The target here is the Colicin D immunity protein domain-containing protein from Opitutus sp. ER46.

Target sequence: MSRPLGILEEGKMKKIHKDCIKKYIELIGQYDSGDIDASAFEVLYIRKFKRESIDLPKDVFEELDRLFGDVDAYSPDDRDRVIGSIDEGALRMSAKRTLSALRLVCGIT

Starting nanobody, with residues counted sequentially along the chain: QVQLQESGGGLVQAGGSLRLSCAVSGINLSFHKMYWYRQAPGKQRELVAIIRSFGRADYADSAKGRFTISRDNTKNTVYLQMDNLKPEDTAVYYCNAREGYDEYWGQGTQVTVSS

Predicted starting complex, target first:
Amino acid sequence: MSRPLGILEEGKMKKIHKDCIKKYIELIGQYDSGDIDASAFEVLYIRKFKRESIDLPKDVFEELDRLFGDVDAYSPDDRDRVIGSIDEGALRMSAKRTLSALRLVCGIT
Amino acid sequence: QVQLQESGGGLVQAGGSLRLSCAVSGINLSFHKMYWYRQAPGKQRELVAIIRSFGRADYADSAKGRFTISRDNTKNTVYLQMDNLKPEDTAVYYCNAREGYDEYWGQGTQVTVSS
């Protein structure tokens, strides 16, 4: 299996899950495209993920949780590197990975 | 309108313990990273610990194994438990929060460890 989210067959996902995932795609896409910066993305993603009430498929939740870990570890401030923070380059790569995975799950190219 | 207020500092003998508190108003700890810094006389302010928004803690090497950062979201308060204190831990301790482009500091609390 080469996909990071495991197996969610195209077209079998519930509408409520698909609608929820599309909102993450929208937010992560805004960051990936440069429409919002890393600081705005951090605030918005943390709030959205911590407030998530939809019981998402396990593989989708795990991918969103992985991105959350990187968002939470991100800092623009070099003072934080001594405690294992990541820089924006690493954050951007992580967000792009998640964006691609979510688009695949929802059948978006 | 964001306010951070440290307390719990004082004089303690080497080997002793102190618990610092940082009372926070104007932001919700559930969504923010919180930091402890310290500054000894004549030295630069240095990072001691972070508690991240999901509760993961990370520590500078000088604090590992002796200090524990924690929080209570119902009291909107961050703590620094400091055990096995050494004279070199003598400093003013500050809590710090960041939100977007804004950075907030408390006024600090003095910790003095006597030998």

Every structure here is a computer model, and every verdict on binding is a prediction drawn from how the modelled interface scores, not a laboratory measurement.

The first variant combines two changes, S30Q and R52H. Ser30, in CDR1, uses its backbone to hydrogen-bond the target's Lys50. Arg52, in CDR2, lies against the target's Asp72, and its side chain hydrogen-bonds the backbone of Asp72 and Ile83. With both changes made, the variant is predicted to bind more weakly than the starting design, which remains the current lead. The model does not settle on a dependable placement for either new side chain, so the new contacts can't be read. Histidine is shorter than arginine and usually uncharged, which may cost some of Arg52's reach, but the two changes can't be separated.

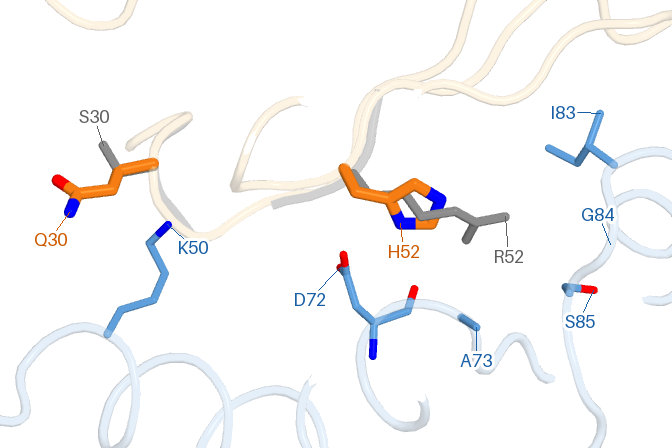
S30Q and R52H on the binder, with the old side chains in gray, the new ones in orange and the target's Lys50, Asp72, Ala73, Ile83, Gly84 and Ser85 in blue. Only one of the repeated predictions is pictured each time, with dashes for its possible hydrogen bonds; the text goes by what most predictions agree on, which may be fewer bonds.

Next comes S53T in CDR2. Ser53 hydrogen-bonds the target's Lys50 and Asp72 through its backbone, and Asp72 again through its side chain. The change is predicted to stabilize the complex by a large margin, and S53T is carried forward in the new current lead. Thr53 keeps all of those hydrogen bonds and also rests against the target's Ile46 and Asp72. Threonine is essentially serine with an extra methyl group, so the likely benefit is added greasy contact at no polar cost.

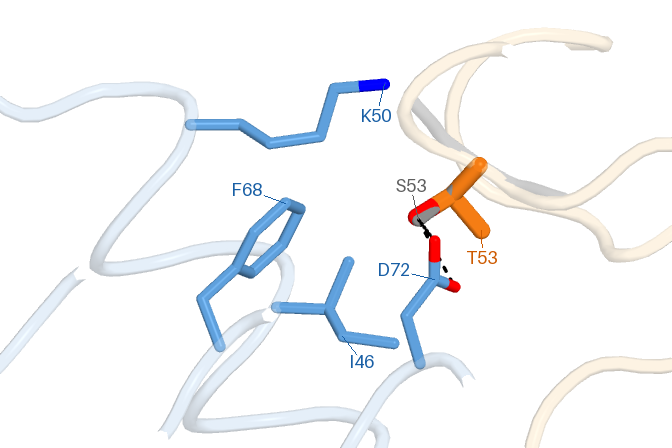
S53T on the binder, beside the target's Ile46, Lys50, Phe68 and Asp72.

Y59F removes a single hydroxyl group near the end of CDR2, where Tyr59 only grazes the target's Ile83. The predicted effect is negative, and the current lead stands. Phe59 now brushes the target's Val82 instead, which explains little by itself. Elsewhere, the binder's Lys33 and Tyr35 lose hydrogen bonds to Val71 and Asp80, and Ile50 loses its contact with Ile83. These losses fit the result, though why such a peripheral change would cause them is unclear.

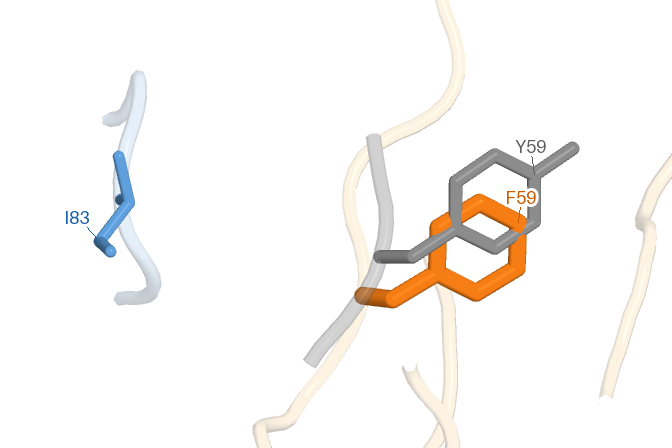
Y59F on the binder, with the target's Ile83.

In CDR3, Y101G strips away a whole side chain. Tyr101 hydrogen-bonds the target's Asp37 and lies against both Asp37 and Ser39. The variant is predicted to impair binding, so Tyr101 stays. Gly101 does no more than skim Ser39, and the contact with Asp37 is gone. Glycine has no side chain to offer, which probably accounts for much of the loss.

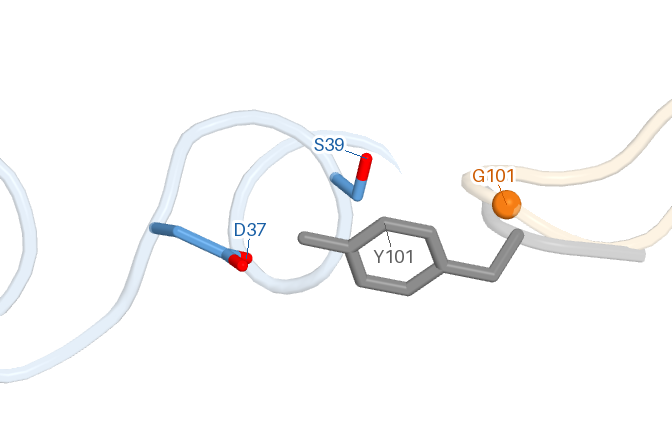
Y101G on the binder, near the target's Asp37 and Ser39.

Two changes come together in the next variant, F54W and R98L. In the current lead, Phe54 in CDR2 sits against the target's Phe68 and hydrogen-bonds Asp72 through its backbone, while Arg98 in CDR3 forms a salt bridge with the target's Asp80. The pair is predicted to bind more weakly and is not kept. Trp54 reaches more of the surface, touching Phe49, Lys50 and Phe68, but its backbone bond to Asp72 disappears. Leu98 merely grazes Pro76. An uncharged leucine can't replace arginine's salt bridge, a plausible part of the loss, though the variant doesn't isolate it.

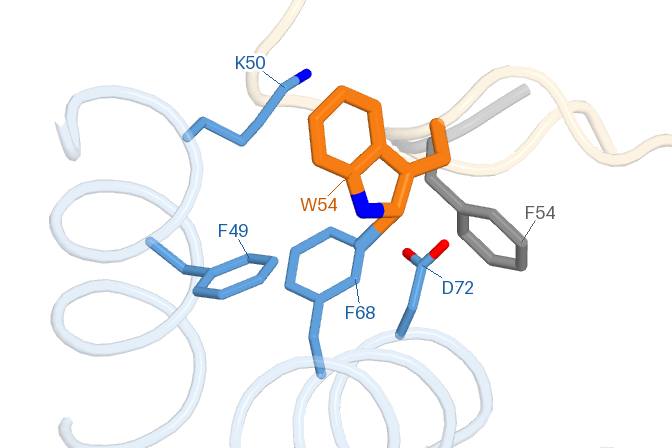
F54W on the binder, beside the target's Phe49, Lys50, Phe68 and Asp72.

Another double variant carries Y35F in CDR1 and E99Y in CDR3. Tyr35 hydrogen-bonds the target's Asp80, and Glu99 makes a salt bridge with the target's Arg47 while resting against Val43. Together the changes give a predicted loss, and neither is carried forward. Phe35 still lies against Asp80 but can't hydrogen-bond it. Tyr99 touches Val43 and Ile46 and gains a hydrogen bond to the backbone of Val43, yet it has no charge to pair with Arg47. Losing both polar partnerships may outweigh the new contacts, in proportions that remain unknown.

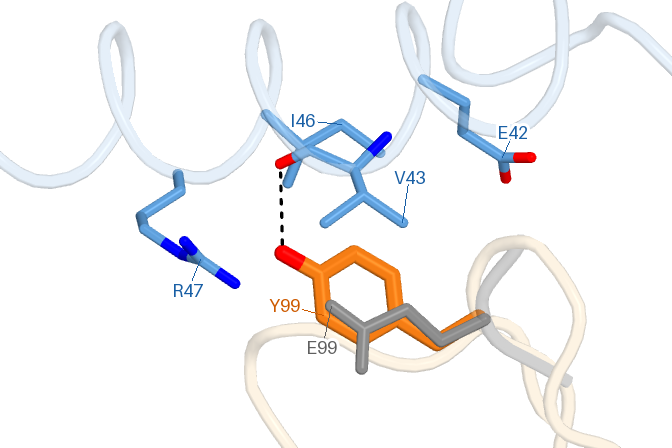
E99Y on the binder, with the target's Glu42, Val43, Ile46 and Arg47.

D58I swaps a charged CDR2 residue for a greasy one. Asp58 sits against the target's Ile83, a neighbor that might seem to welcome isoleucine. The variant is nevertheless predicted to destabilize the complex severely, and Asp58 remains. Ile58 does find company, in Ala73, Val82, Gly84 and Ser85, but the whole binding pose shifts. Tyr35 gives up its hydrogen bond to Asp80, and both Leu47 and Ile50 leave Ile83. The likely problem is that the new local contacts come at the expense of the surrounding arrangement.

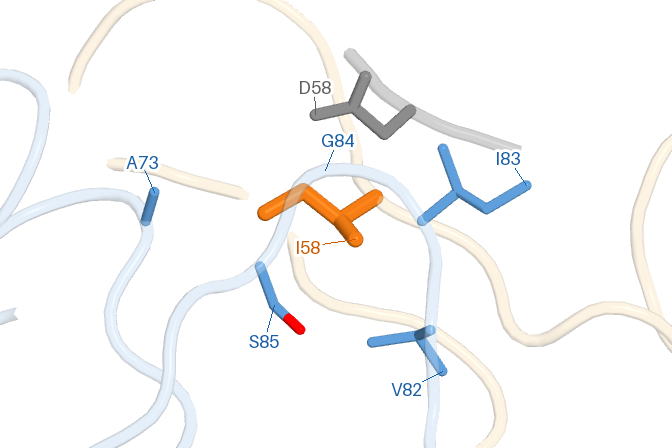
D58I on the binder, with the target's Ala73, Val82, Ile83, Gly84 and Ser85.

The next variant places two asparagines side by side in CDR3, G100N and Y101N. Gly100 only skims the target's Ser39, Glu42 and Val43, while Tyr101 has its hydrogen bond to Asp37 and its contacts with Asp37 and Ser39. A large predicted loss follows, and the current lead is unchanged. Neither asparagine holds a steady contact with the target, and Thr53 and Phe54 lose hydrogen bonds as well. Asparagine lacks tyrosine's aromatic bulk, which may contribute, but the separate effect of each change is hidden.

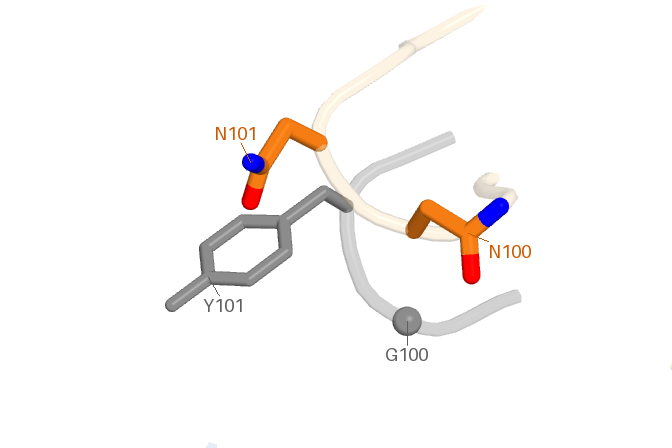
G100N and Y101N on the binder, where no target residue lies close enough to be drawn.

K33N, in CDR1, alters a residue with many partners. Lys33 forms a salt bridge with the target's Glu42, hydrogen-bonds the backbone of Val71, Asp72 and Tyr74, and lies against Asp72. The variant is predicted to bind far more weakly, and Lys33 is retained. The model gives no trustworthy position for Asn33, so its contacts are unknown. Asparagine is shorter and uncharged, so it can't reproduce the salt bridge with Glu42, a probable cause of the loss.

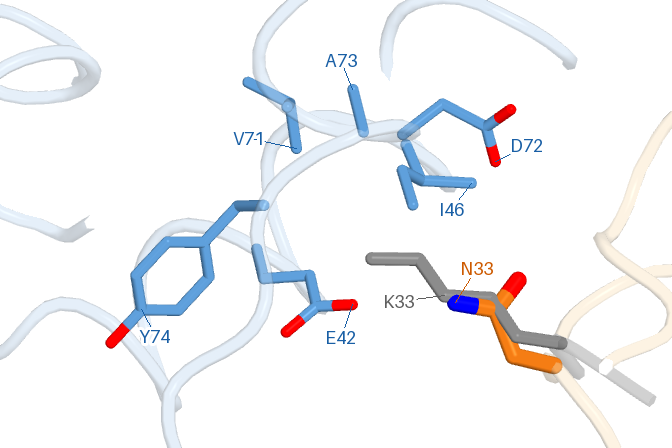
K33N on the binder, among the target's Glu42, Ile46, Val71, Asp72, Ala73 and Tyr74.

S30I returns to CDR1, where Ser30 touches the target only through its backbone hydrogen bond to Lys50. This change is predicted to improve binding and joins S53T in the current lead. Ile30 keeps the same backbone bond and shows no new contact of its own. Elsewhere, the binder's Arg56 gains a hydrogen bond to the backbone of Gly84, and Glu103 a salt bridge with Arg79. Those gains fit the outcome, but the contacts don't show how isoleucine would bring them about.

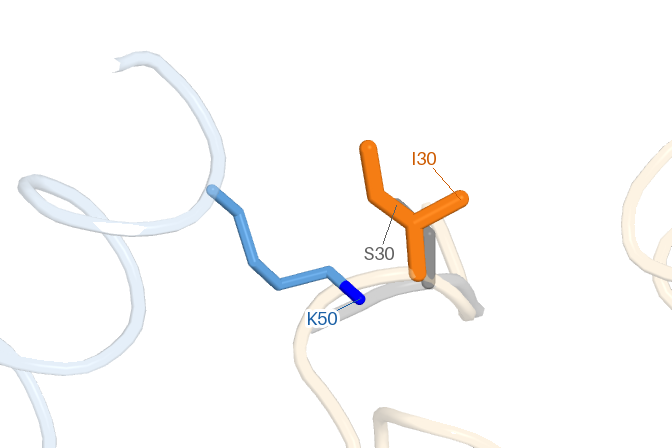
S30I on the binder, beside the target's Lys50.

A further double variant pairs F54S with Y101R. Phe54 now rests against the target's Lys50 and Phe68 and hydrogen-bonds Asp72 through its backbone. Tyr101 still hydrogen-bonds Asp37 and touches Asp37 and Ser39. The predicted effect is positive, and both changes enter the current lead. Ser54 keeps its place against Phe68 and the backbone bond, and adds a side-chain hydrogen bond to Asp72. Arg101 forms a salt bridge with Asp37 and stays against Ser39. Opposite charges suit position 101, and a small polar group appears to suit position 54, but the gain belongs to the pair.

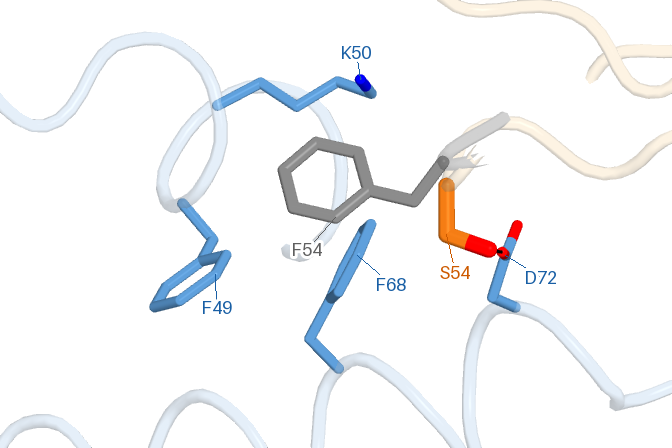
F54S on the binder, with the target's Phe49, Lys50, Phe68 and Asp72.

R98Q and G100N now arrive together in CDR3. Arg98 makes its salt bridge with the target's Asp80 despite sitting close to the like-charged Arg79, and Gly100 skims Ser39, Glu42 and Val43. This variant is predicted to impair binding heavily, and both original residues stay. Gln98 has only a marginal touch on Asp80, and Asn100 lightly brushes Asp37, Ser39, Ala40 and Val43. Glutamine is polar but uncharged, so the missing salt bridge is a reasonable suspect, with the contribution of Asn100 unresolved.

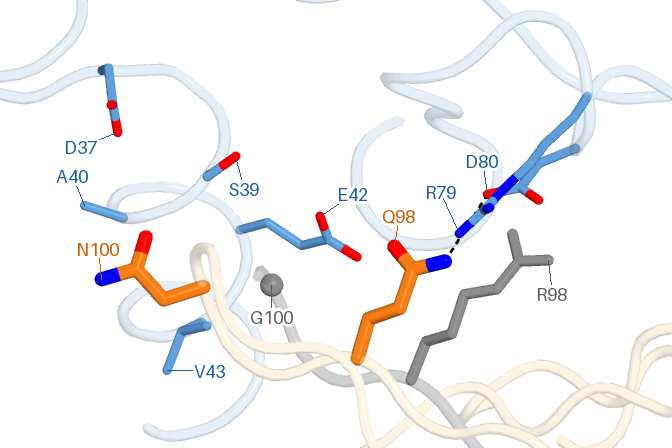
R98Q and G100N on the binder, near the target's Asp37, Ser39, Ala40, Glu42, Val43, Arg79 and Asp80.

T53S reverses the earlier change at position 53, this time with the other accepted changes in place. Thr53 touches the target's Ile46 and hydrogen-bonds Lys50 and Asp72. Going back to serine is predicted to weaken binding, so threonine remains. Ser53 preserves every one of those hydrogen bonds but loses Ile46. The missing methyl group is the simplest explanation, and it agrees with what S53T shows in the opposite direction.

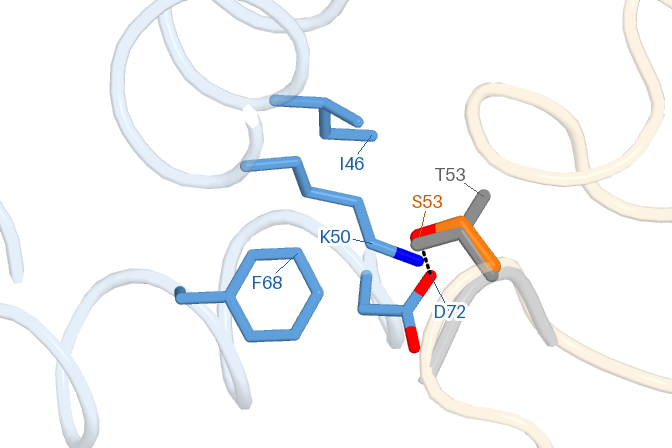
T53S on the binder, beside the target's Ile46, Lys50, Phe68 and Asp72.

S54K puts a long, positively charged side chain where Ser54 rests against the target's Phe68 and hydrogen-bonds Asp72 through both backbone and side chain. The variant is predicted to bind much more weakly, and Ser54 stays. Lys54 actually gains a salt bridge with the target's Asp65 and keeps both Phe68 and the backbone bond. It loses the side-chain bond to Asp72, however, and contacts made by Lys33, Leu47 and Arg52 disappear too. The new charge pair apparently doesn't compensate for these losses.

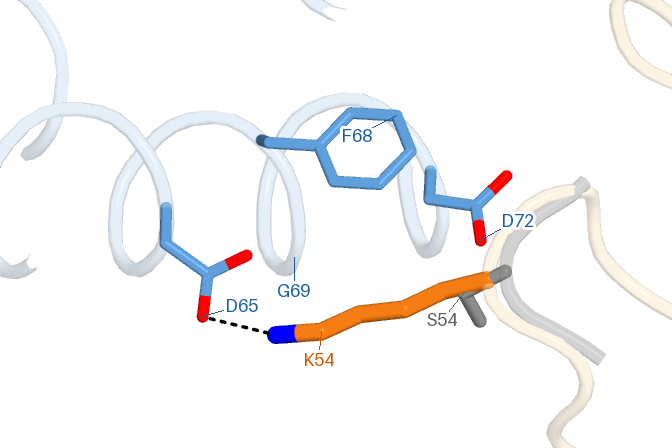
S54K on the binder, with the target's Asp65, Phe68, Gly69 and Asp72.

I30M exchanges one greasy side chain for another in CDR1. In the current lead, Ile30 makes only slight contact with the target's Lys50. The predicted effect is close to neutral, and the current lead keeps isoleucine. Met30 rests more fully against Lys50 and hydrogen-bonds it through the backbone, yet this brings no clear benefit. The two residues are similar in size and polarity, which may be why they are nearly interchangeable.

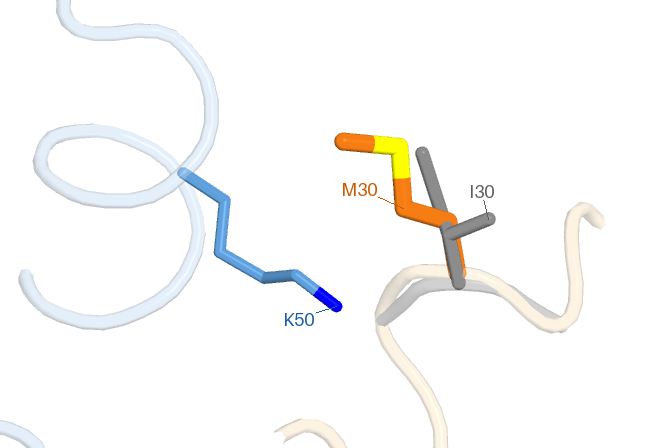
I30M on the binder, near the target's Lys50.

R52Q and R101T together remove two positive charges. Arg52 lies against the target's Asp72 and Ala73 and hydrogen-bonds Ser85 and the backbone of Ile83. Arg101 holds its salt bridge with Asp37 and touches Ser39. The combination yields a predicted loss, and both arginines are kept. Gln52 retains only its contact with Asp72, while Thr101 has just a backbone hydrogen bond to Ser39. Neither replacement carries a charge, and both are shorter than arginine, so lost reach and lost charge pairing probably both matter.

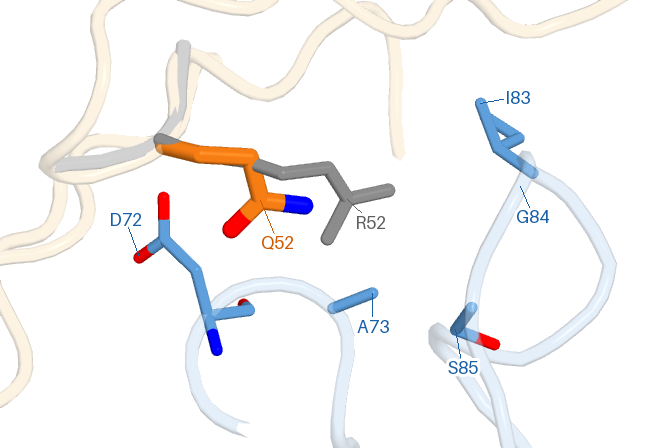
R52Q on the binder, with the target's Asp72, Ala73, Ile83, Gly84 and Ser85.

R98Y tests position 98 alone. Arg98 is again paired with the target's Asp80 and close to Arg79. The variant is predicted to destabilize the complex strongly, leaving Arg98 in place. Tyr98 hydrogen-bonds Arg79, but the salt bridge with Asp80 is gone, and Lys33 and Leu47 lose contacts elsewhere. An aromatic, uncharged side chain seems a poor substitute for a positive charge here, even when it finds a polar partner.

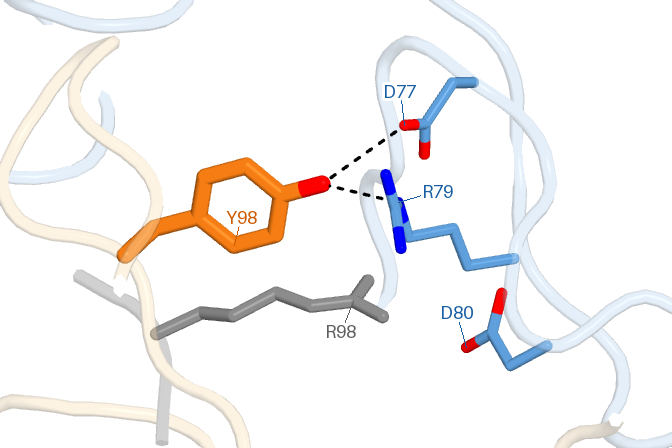
R98Y on the binder, beside the target's Asp77, Arg79 and Asp80.

R52S, the last variant, changes position 52 by itself. Arg52 has the same contacts as before, with Asp72, Ala73, Ile83 and Ser85. The result is a large predicted loss, and arginine stays. Ser52 manages one hydrogen bond to Asp72, while nearby Leu47, Ser54 and Asp58 lose contacts with the target. Serine is probably too short to span the partners that arginine reaches.

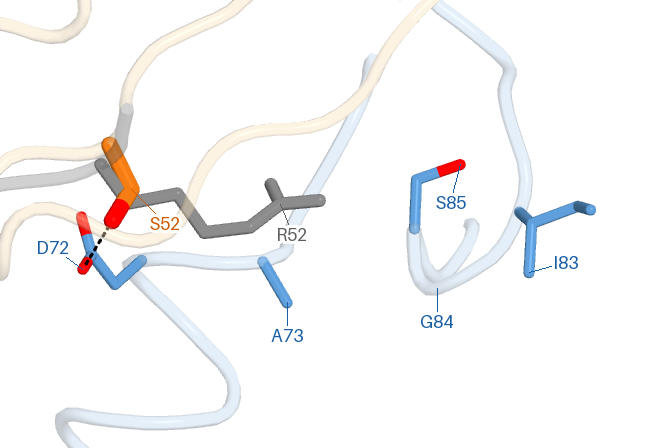
R52S on the binder, with the target's Asp72, Ala73, Ile83, Gly84 and Ser85.

The overall best design therefore carries S30I, S53T, F54S and Y101R, and is predicted to bind far more tightly than the starting nanobody.

Final design: QVQLQESGGGLVQAGGSLRLSCAVSGINLIFHKMYWYRQAPGKQRELVAIIRTSGRADYADSAKGRFTISRDNTKNTVYLQMDNLKPEDTAVYYCNAREGRDEYWGQGTQVTVSS

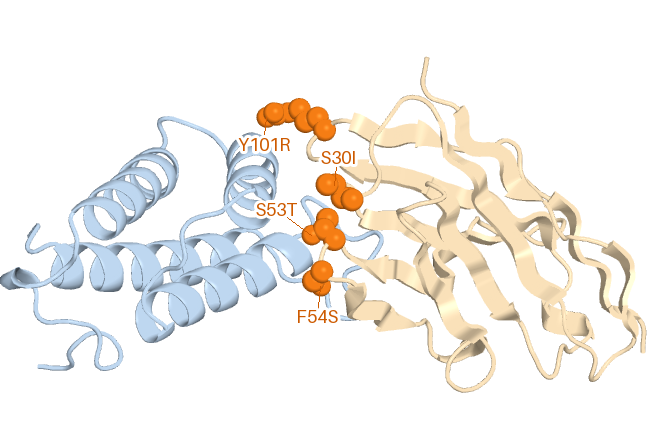
The whole final complex, with the target in pale blue, the binder in pale orange and the side chains that differ from the start as orange spheres.

What this target wants, according to the predictions, is a binder that matches its charges and fills small greasy gaps without disturbing its neighbors. Positive side chains carry much of the interface. Lys33 pairs with the target's Glu42, and its replacement by asparagine is costly. Arg98 pairs with Asp80, and tyrosine alone fares badly there; leucine and glutamine also appear in losing variants, though each comes with a second change. Arg52 needs both length and hydrogen-bonding ability to join Asp72 to the Ile83 and Ser85 region. Serine alone is a poor replacement, while the evidence against histidine and glutamine is shared with other changes.

Position 53 favors threonine, which combines hydrogen bonds with a methyl group against Ile46, as the changes in both directions suggest. Next to it, position 54 appears to favor a small polar serine over a long charged lysine, although serine's advantage over phenylalanine is seen only alongside Y101R. At position 101, a side chain that engages Asp37 seems useful: glycine alone loses to tyrosine, and arginine arrives in a winning pair. Position 30 is more forgiving among greasy residues, with isoleucine favored over serine and methionine about equal to isoleucine.

The predictions also favor keeping Asp58 and Tyr59, even though their direct contacts look modest. Glu99 pairs with Arg47, and Tyr35 with Asp80, but their replacements are tried only together, so the importance of each remains open. The same caution covers Gly100, whose change to asparagine never appears alone. The main things to avoid are uncharged replacements for the key positive residues, and new local contacts bought by disrupting the rest of the interface.